# Nanobody mutants against a gammaproteobacterial DUF2288 protein

The starting design was a nanobody (VHH) that sat against a DUF2288 domain-containing protein from Gammaproteobacteria, mainly through CDR2 and CDR3.

Target sequence: MNDTAAELRARLNAETGPISWPELERHFARGVVVHVAPELDLVEVAARMVEDDRDSISAWMDAGQLGPATDAQARDWQTRRPDFWAVVAAPWVVIQEKSAG

Starting nanobody: QVQLVESGGALVQPGGSLRLSCAASGFTFSSYAMMWYRQAPGKEREWVAAISRSGLLITYEDSVKGRFTISRDDARNTVYLQMNSLKPEDTAVYYCAAERVRGGTLRSADYDIDHWGQGTQVTVSS

Structure prediction before any mutation:
Amino acid sequence: MNDTAAELRARLNAETGPISWPELERHFARGVVVHVAPELDLVEVAARMVEDDRDSISAWMDAGQLGPATDAQARDWQTRRPDFWAVVAAPWVVIQEKSAG
Amino acid sequence: QVQLVESGGALVQPGGSLRLSCAASGFTFSSYAMMWYRQAPGKEREWVAAISRSGLLITYEDSVKGRFTISRDDARNTVYLQMNSLKPEDTAVYYCAAERVRGGTLRSADYDIDHWGQGTQVTVSS
């Protein structure tokens, strides 16, 4: 039985948690890290990935709001050591940098 | 009876090209992310490339970026790995893998592959 749309989002919200760069780095090395821009709702993005909502995913990628983590981003993260929110839409680890404060 | 059947592995000279195929059956192919892994003699199996359900998200291990291209054809239930500019270091058994896209937690740690192929041998040698 598949979750309803509301049940999926509630589960993903409950499964969202913090991750620091040292822990995230091993997932980046496996090629499964996908970053989400700060203006988007991390849980909604993850839900649309699980639902395979191609129109939403394509629009976000075209706008630069969603994409595989790049080497340039990883270098920046290695330097700044930010904290992230993370949720899994297997096999992808979907992350969003925490705001300062 | 889930099956992933790889083909296309061969002996090739350095600088050569190969295209691997992985034909899938027994599951809803479009619900899965598809991946290639490889295992060189005496080494642990390592991830090579991944492609999302839609084909929009594609990632590669650093040493193959720019040389390998993963693609999928959902009409044929097949994932491909085009391997160009092959090096002796690419010598390995290549495995196709499938993982159903679903929610999970980082604590579950075991992003277990749902299905593995049997592997196809790629040898790059003079």

Residues are numbered sequentially along each chain, not by an antibody scheme. In CDR2, Ser52, Leu57 and Thr59 gathered around the target's Trp92, while Arg53, Ser54 and Leu56 met the target stretch from Val50 to Ser58. CDR3 formed backbone hydrogen bonds with the target strand carrying Val88 and Ala90. From the framework, Trp47 lay against the target's Arg30 and Gly31, and Asp74 made a salt bridge with its Arg54.

All structures, and all verdicts on whether binding rose, fell or held, came from computation rather than measurement. Each mutant was made from and compared with the current lead, the best nanobody up to that point.

## 1. Position 101 in CDR3

Leucine in place of Val101 decreased predicted affinity. Valine had rested against the target's Val50, whereas the mutant could not be placed reliably. Since both side chains are hydrophobic, the longer leucine may have lacked room.

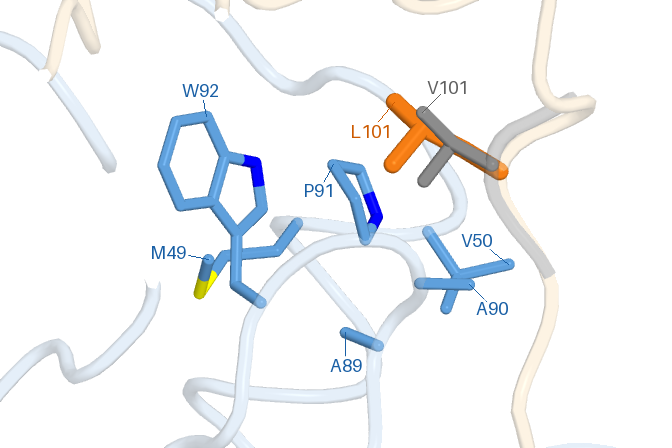
Leucine (new side chain, orange) in place of Val101 (old side chain, gray), with target residues including Val50, Ala90 and Pro91 in blue. Dashes in these pictures mark polar contacts in a single prediction; the discussion ignores those that don't recur across predictions.

## 2. Positions 102 and 106 in CDR3

With isoleucine in place of Arg102 and valine in place of Leu106, predicted affinity fell. Arg102 had paired its backbone with the target's Ala90, and Leu106 had reached the target's Ile19, His27, Val88 and Val93. No trustworthy complex emerged. Shortening the leucine could have loosened that packing, but the two mutations' effects could not be separated.

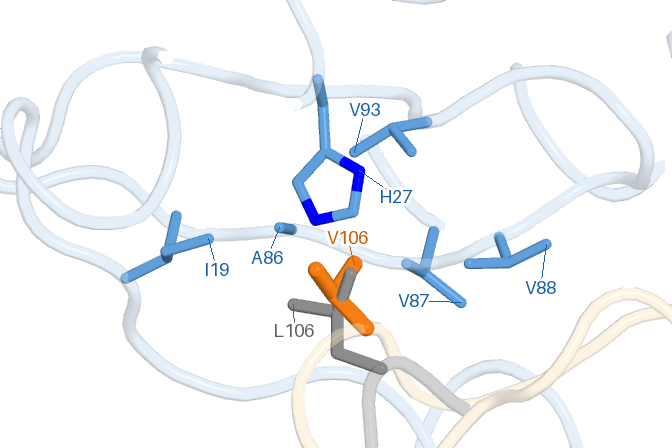
Valine in place of Leu106, near the target's Ile19, His27, Val88 and Val93.

## 3. Position 59 in CDR2

Histidine in place of Thr59 brought a large decrease in predicted affinity. Threonine had hydrogen-bonded to the backbone of the target's Gly31 while fitting against its Pro68 and Trp92. The mutant's placement was uncertain, but a bulky ring probably could not reproduce that close polar fit.

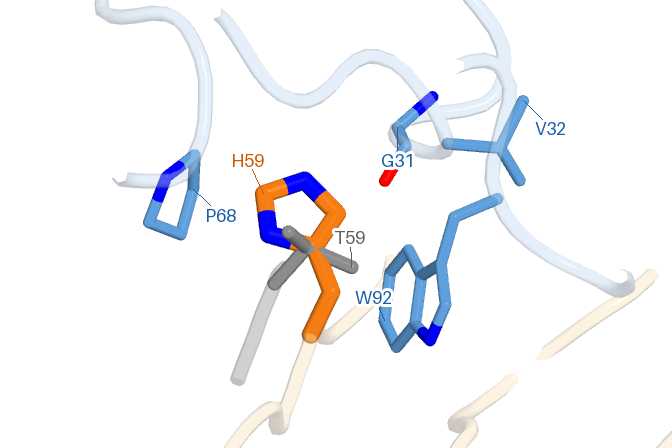
Histidine in place of Thr59, with the target's Gly31, Val32, Pro68 and Trp92.

## 4. Position 54 in CDR2

Predicted affinity decreased with tyrosine in place of Ser54. Serine had lain against the target's Arg54, and the mutant gave no dependable binding geometry. Tyrosine can stack on arginine, but this site may not have accommodated the ring.

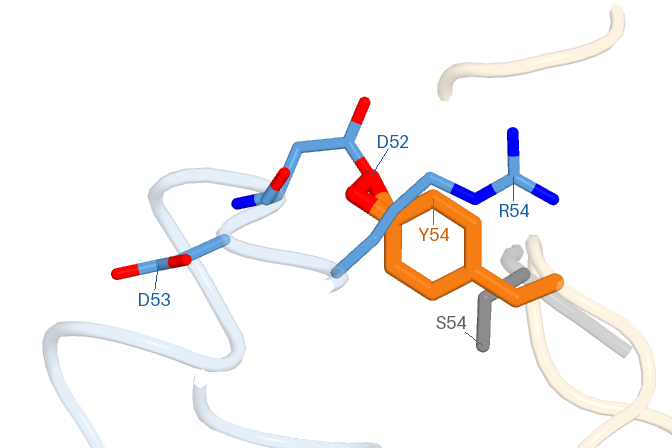
Tyrosine in place of Ser54, beside the target's Asp52, Asp53 and Arg54.

## 5. Position 111 in CDR3

Valine in place of Tyr111 left predicted affinity about the same. Tyrosine had only grazed the target's Val88, while valine settled against its Arg30. The aromatic ring appeared dispensable here, and the starting design remained the current lead.

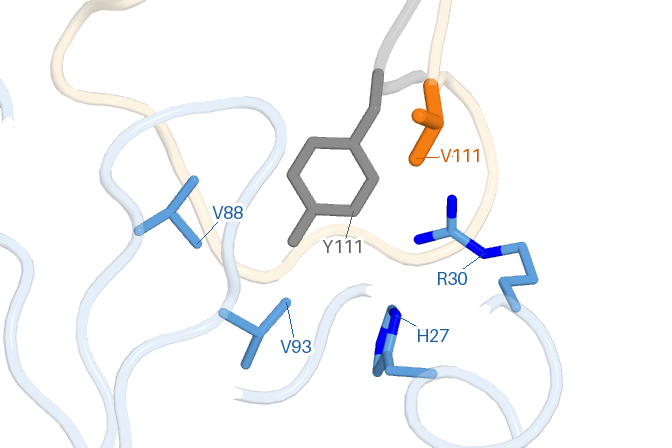
Valine in place of Tyr111, with the target's His27, Arg30, Val88 and Val93.

## 6. Position 54 in CDR2

Valine in place of Ser54 sharply decreased predicted affinity. Where serine had met the target's Arg54, no new contacts could be assigned with confidence. Valine fared worse than the larger tyrosine, so size alone was no explanation. Branching next to the backbone may have strained the loop.

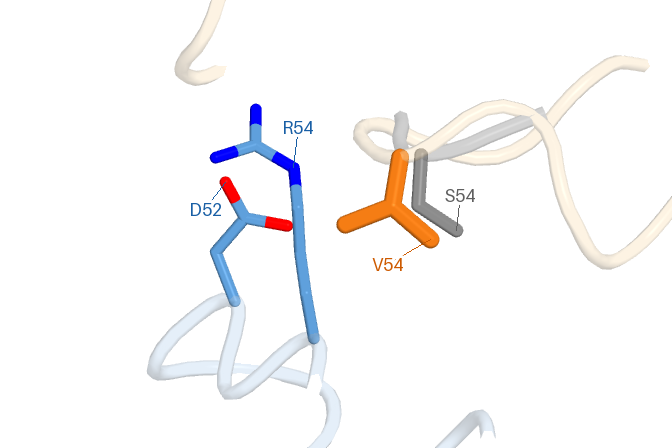
Valine in place of Ser54, near the target's Asp52 and Arg54.

## 7. Position 52 in CDR2

Predicted affinity dropped steeply with valine in place of Ser52. Serine had sat against the target's Trp92, and the mutant lacked a credible bound arrangement. A branched, nonpolar side chain plausibly crowded the indole ring or disturbed CDR2 around it.

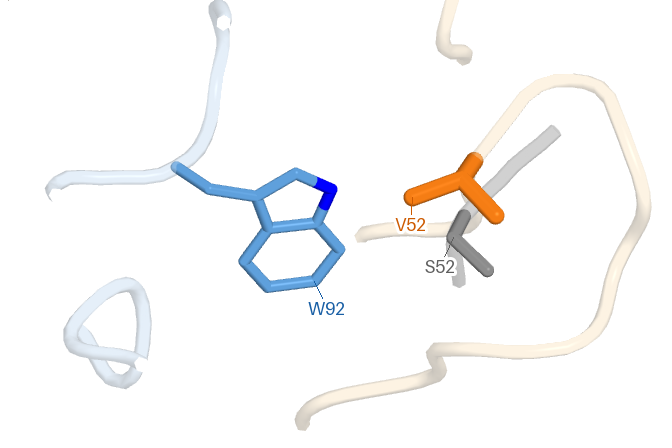
Valine in place of Ser52, beside the target's Trp92.

## 8. Position 56 in CDR2

Aspartate in place of Leu56 lowered predicted affinity. Leucine had covered Ile57 and Ser58 on a target helix. The new complex was too uncertain to inspect, but a carboxylate is costly to remove from water and probably suited this partly hydrophobic surface poorly.

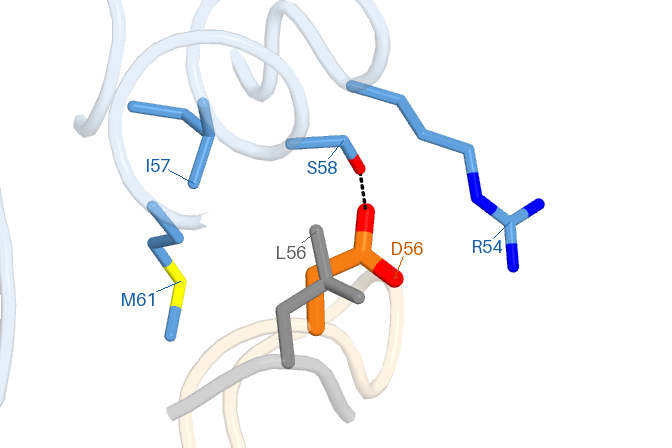
Aspartate in place of Leu56, with the target's Arg54, Ile57, Ser58 and Met61.

## 9. Positions 58 and 102 in CDR2 and CDR3

Valine in place of Ile58, together with methionine in place of Arg102, decreased predicted affinity. Ile58 had only brushed the target's Pro68, and Arg102 had bonded to its Ala90 through backbone atoms that methionine also has. With no reliable structure for the mutant, the contacts neither explained the loss nor singled out a mutation.

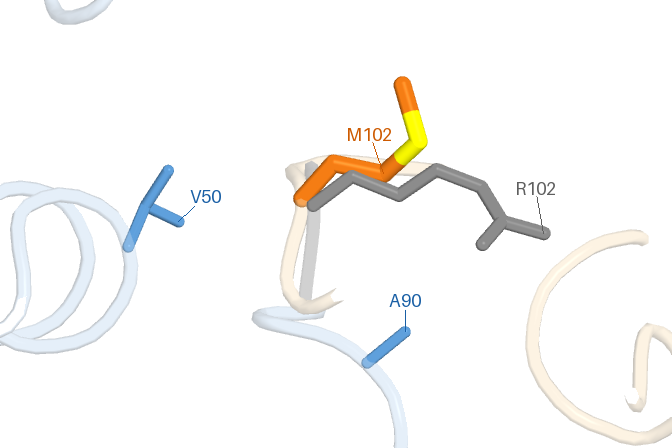
Methionine in place of Arg102, near the target's Val50 and Ala90.

## 10. Position 51 in CDR2

A large decrease in predicted affinity came with phenylalanine in place of Ile51. Isoleucine had scarcely reached the target's Trp92, and the mutant found no convincing placement. This position usually faces the nanobody's core, so the ring may have distorted the base of CDR2.

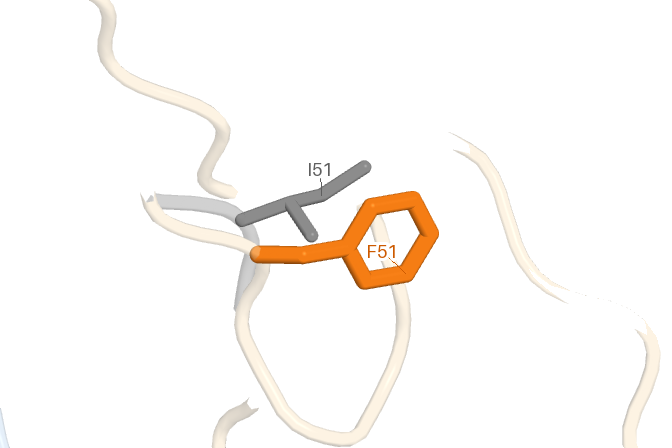
Phenylalanine in place of Ile51, with no target residue near enough to be drawn.

## 11. Position 53 in CDR2

Asparagine in place of Arg53 greatly increased predicted affinity. Arginine had hydrogen-bonded to the backbone of the target's Val50 and leaned on its Asp52, whereas asparagine only skimmed the target's Met49 and Asp52. Elsewhere, the binder's Asp110 gained a salt bridge with the target's Arg26, and the binder's Leu106 exchanged contact with the target's Val93 for Ala86.

Direct contact at position 53 therefore did not explain the gain. The shorter, neutral side chain may have let the whole nanobody seat better. This mutant became the current lead.

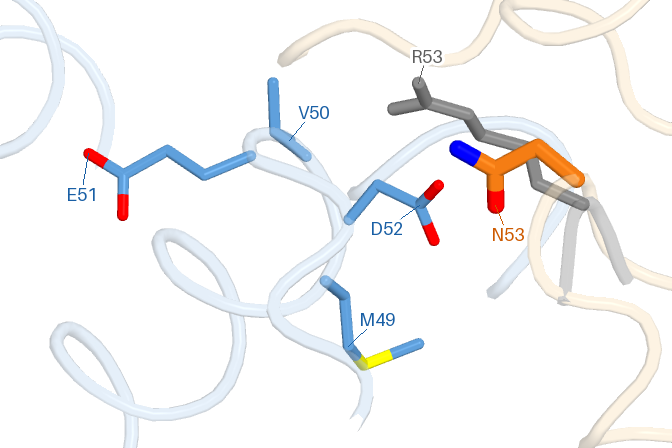
Asparagine in place of Arg53, with the target's Met49, Val50, Glu51 and Asp52.

## 12. Position 101 in CDR3

With tyrosine in place of Val101, predicted affinity fell far below that of the current lead. Valine had fitted against the target's Val50, and the mutant's binding mode was unresolved. Tyrosine cost more than leucine had on the starting design, which suggested a tight limit on size.

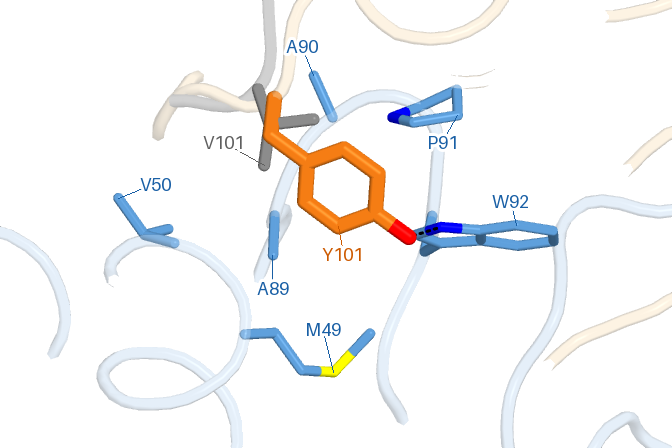
Tyrosine in place of Val101, among the target's Met49, Val50, Ala90 and Pro91.

## 13. Position 56 in CDR2

Valine in place of Leu56 decreased predicted affinity. Leucine had contacted the target's Ile57 and Ser58, while valine met its Ile57 and Met61. The binder's Asn53 and Ser54 gained contacts with the target's Asp52, and its Leu57 with the target's Val34, without offsetting the loss. Leucine's longer reach probably covered the helix better.

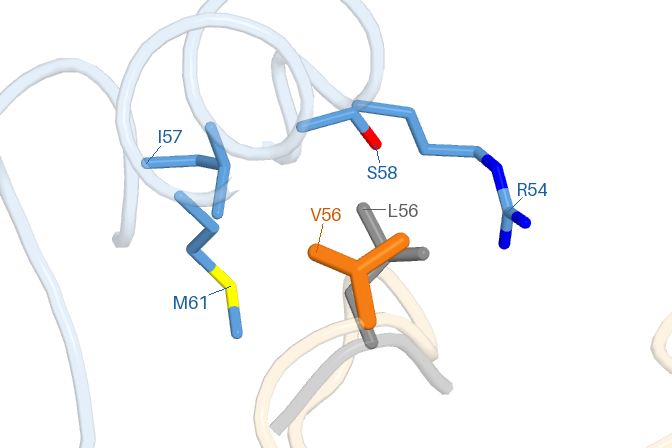
Valine in place of Leu56, beside the target's Arg54, Ile57, Ser58 and Met61.

## 14. Position 109 in CDR3

Predicted affinity went down with serine in place of Ala109. Alanine had lightly touched the target's His27, Arg30, Val88 and Val93, but serine kept no consistent contact. The binder's Tyr111 gained contact with the target's Arg30, while its Asp110 lost salt bridges to the target's Arg26 and Arg30. A hydroxyl near the target's valines may have shifted this part of CDR3.

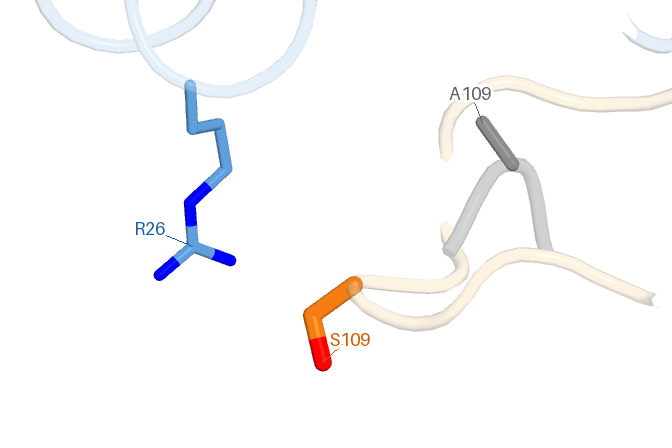
Serine in place of Ala109, with the old binder overlaid on the new pose and the target's Arg26 drawn.

## 15. Position 99 in CDR3

Isoleucine in place of Glu99 increased predicted affinity. Both side chains lay against the target's Ala90 and Pro91, so the likely benefit was replacing a charge with hydrocarbon on a nonpolar patch. The binder's Met35 also gained contact with that proline. The improvement came even though the binder's Asp110 lost its salt bridges, and Ile99 joined Asn53 in the current lead.

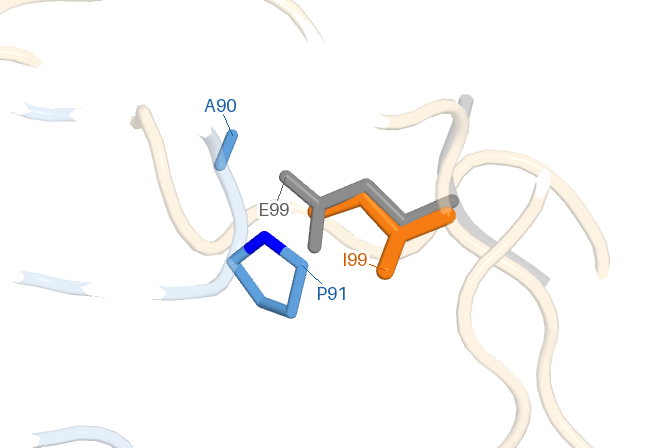
Isoleucine in place of Glu99, with the target's Ala90 and Pro91.

## 16. Positions 100 and 103 in CDR3

Predicted affinity rose with leucine in place of Arg100 and alanine in place of Gly103. Position 100 made only glancing contact with the target's Ala90, before and after. Glycine had just brushed the target's Leu12, Val50 and Val88, whereas alanine nestled against its Arg11 and Leu12. The binder's Asp110 also recovered its salt bridges.

The added methyl group offered a plausible explanation, but neither mutation was tried alone. Both were carried into the current lead.

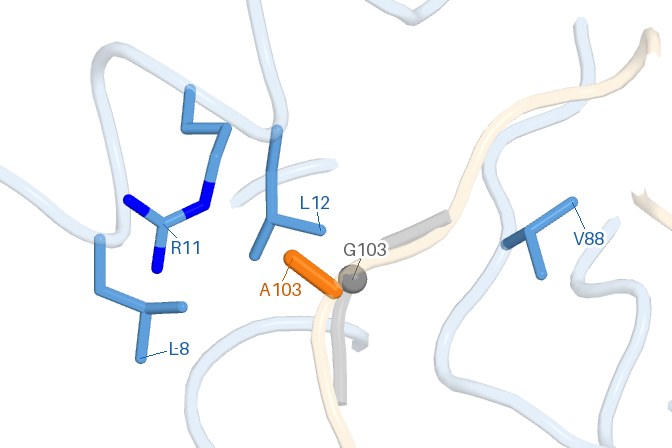
Alanine in place of Gly103, near the target's Leu8, Arg11, Leu12 and Val88.

## 17. Position 111 in CDR3

Tryptophan in place of Tyr111 left predicted affinity essentially unchanged. Both rings contacted the target's Arg30 and Pro91, with tryptophan meeting its His27 instead of Val32. The binder's Ser54 gained a backbone hydrogen bond to the target's Asp52, while the binder's Asp110 lost its salt bridges. These exchanges may have balanced out, and the current lead kept tyrosine.

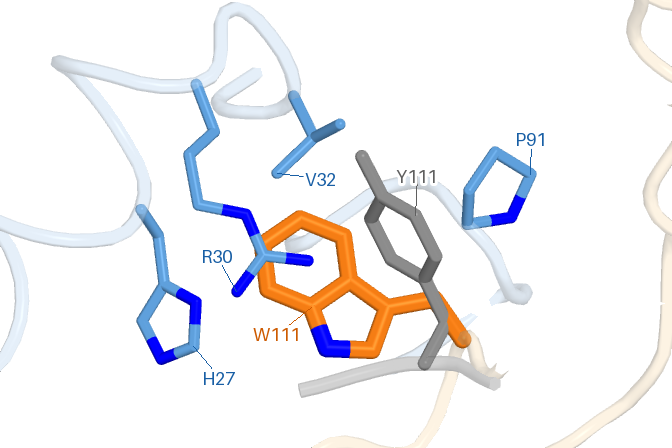
Tryptophan in place of Tyr111, with the target's His27, Arg30, Val32 and Pro91.

## 18. Position 56 in CDR2

Valine in place of Leu56, now on the updated lead, again decreased predicted affinity. Leucine had spanned the target's Arg54, Ile57 and Ser58, whereas valine touched its Ile57 and Met61. The binder's Asn53 gained contact with the target's Asp52, and its Ser54 gained backbone hydrogen bonds to the target's Asp52 and Arg54. Those additions apparently could not replace leucine's fit along the helix.

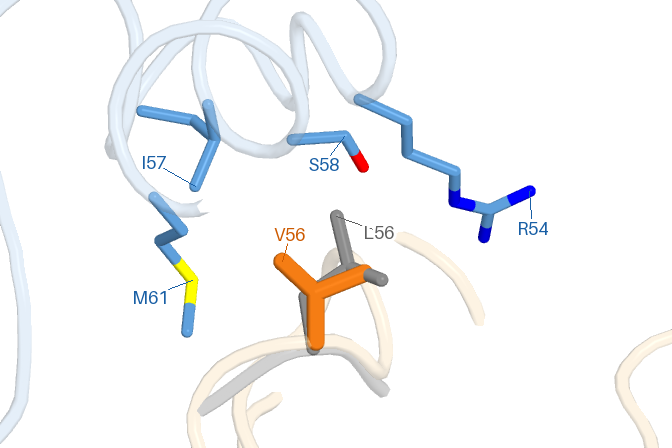
Valine in place of Leu56, near the target's Arg54, Ile57, Ser58 and Met61.

## 19. Positions 102 and 104 in CDR3

Asparagine in place of Arg102 and tyrosine in place of Gly104 together lowered predicted affinity. Backbone pairing with the target strand survived, asparagine added a hydrogen bond to the target's Arg11, and tyrosine lay over its Val88 and Ala90. In CDR2, Asn53 and Ser54 gained hydrogen bonds, but the target's Arg54 lost its packing with the binder's Ser54 and its salt bridge with the binder's Asp74. The pair may have shifted the nanobody unfavorably, though neither mutation could be blamed alone. Neither was kept.

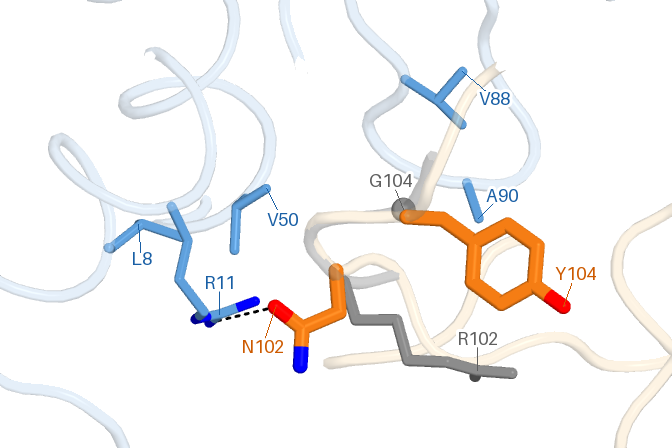
Asparagine in place of Arg102 and tyrosine in place of Gly104, with the target's Arg11, Val88 and Ala90.

## The best design and what the target wanted

The best design was mutant 16, with asparagine in place of Arg53, isoleucine in place of Glu99, leucine in place of Arg100 and alanine in place of Gly103. Its predicted affinity was far above the starting design's, and its interface was modelled with confidence.

Final nanobody: QVQLVESGGALVQPGGSLRLSCAASGFTFSSYAMMWYRQAPGKEREWVAAISNSGLLITYEDSVKGRFTISRDDARNTVYLQMNSLKPEDTAVYYCAAILVRAGTLRSADYDIDHWGQGTQVTVSS

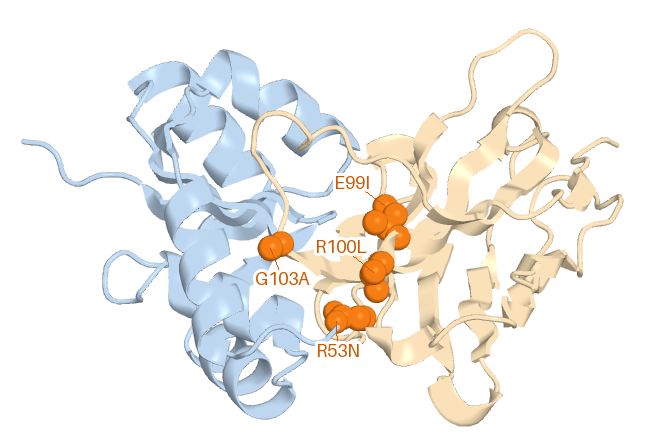
The whole final complex, with the target pale blue, the binder pale orange and side chains that differ from the start as orange spheres.

In CDR2, the predictions favored a close fit around the target's Trp92 and the neighboring helix: serines at binder positions 52 and 54, leucine at 56, and threonine at 59 to bond with the target's Gly31. Asparagine was strongly preferred to arginine at 53. The binder's Leu57, Trp47 and Asp74 supported the interface but were never varied.

In CDR3, the predictions favored isoleucine over glutamate at 99, against the target's Pro91, and a compact valine at 101, against its Val50. Leu100 and Ala103 were favored as a pair. The binder's Arg102 and Gly104 supplied backbone pairing and Leu106 supplied nonpolar packing, although these were only changed in double mutants. Position 111 tolerated both valine and tryptophan, and the salt bridges from the binder's Asp110 did not consistently track predicted affinity.

On the binder, the predictions argued against added bulk at 51, 59 and 101, valine at 52 or 54, tyrosine at 54, a shorter or acidic side chain at 56, and a hydroxyl at 109. Overall, they favored side chains matched in size and polarity to the local surface over those that merely added contacts.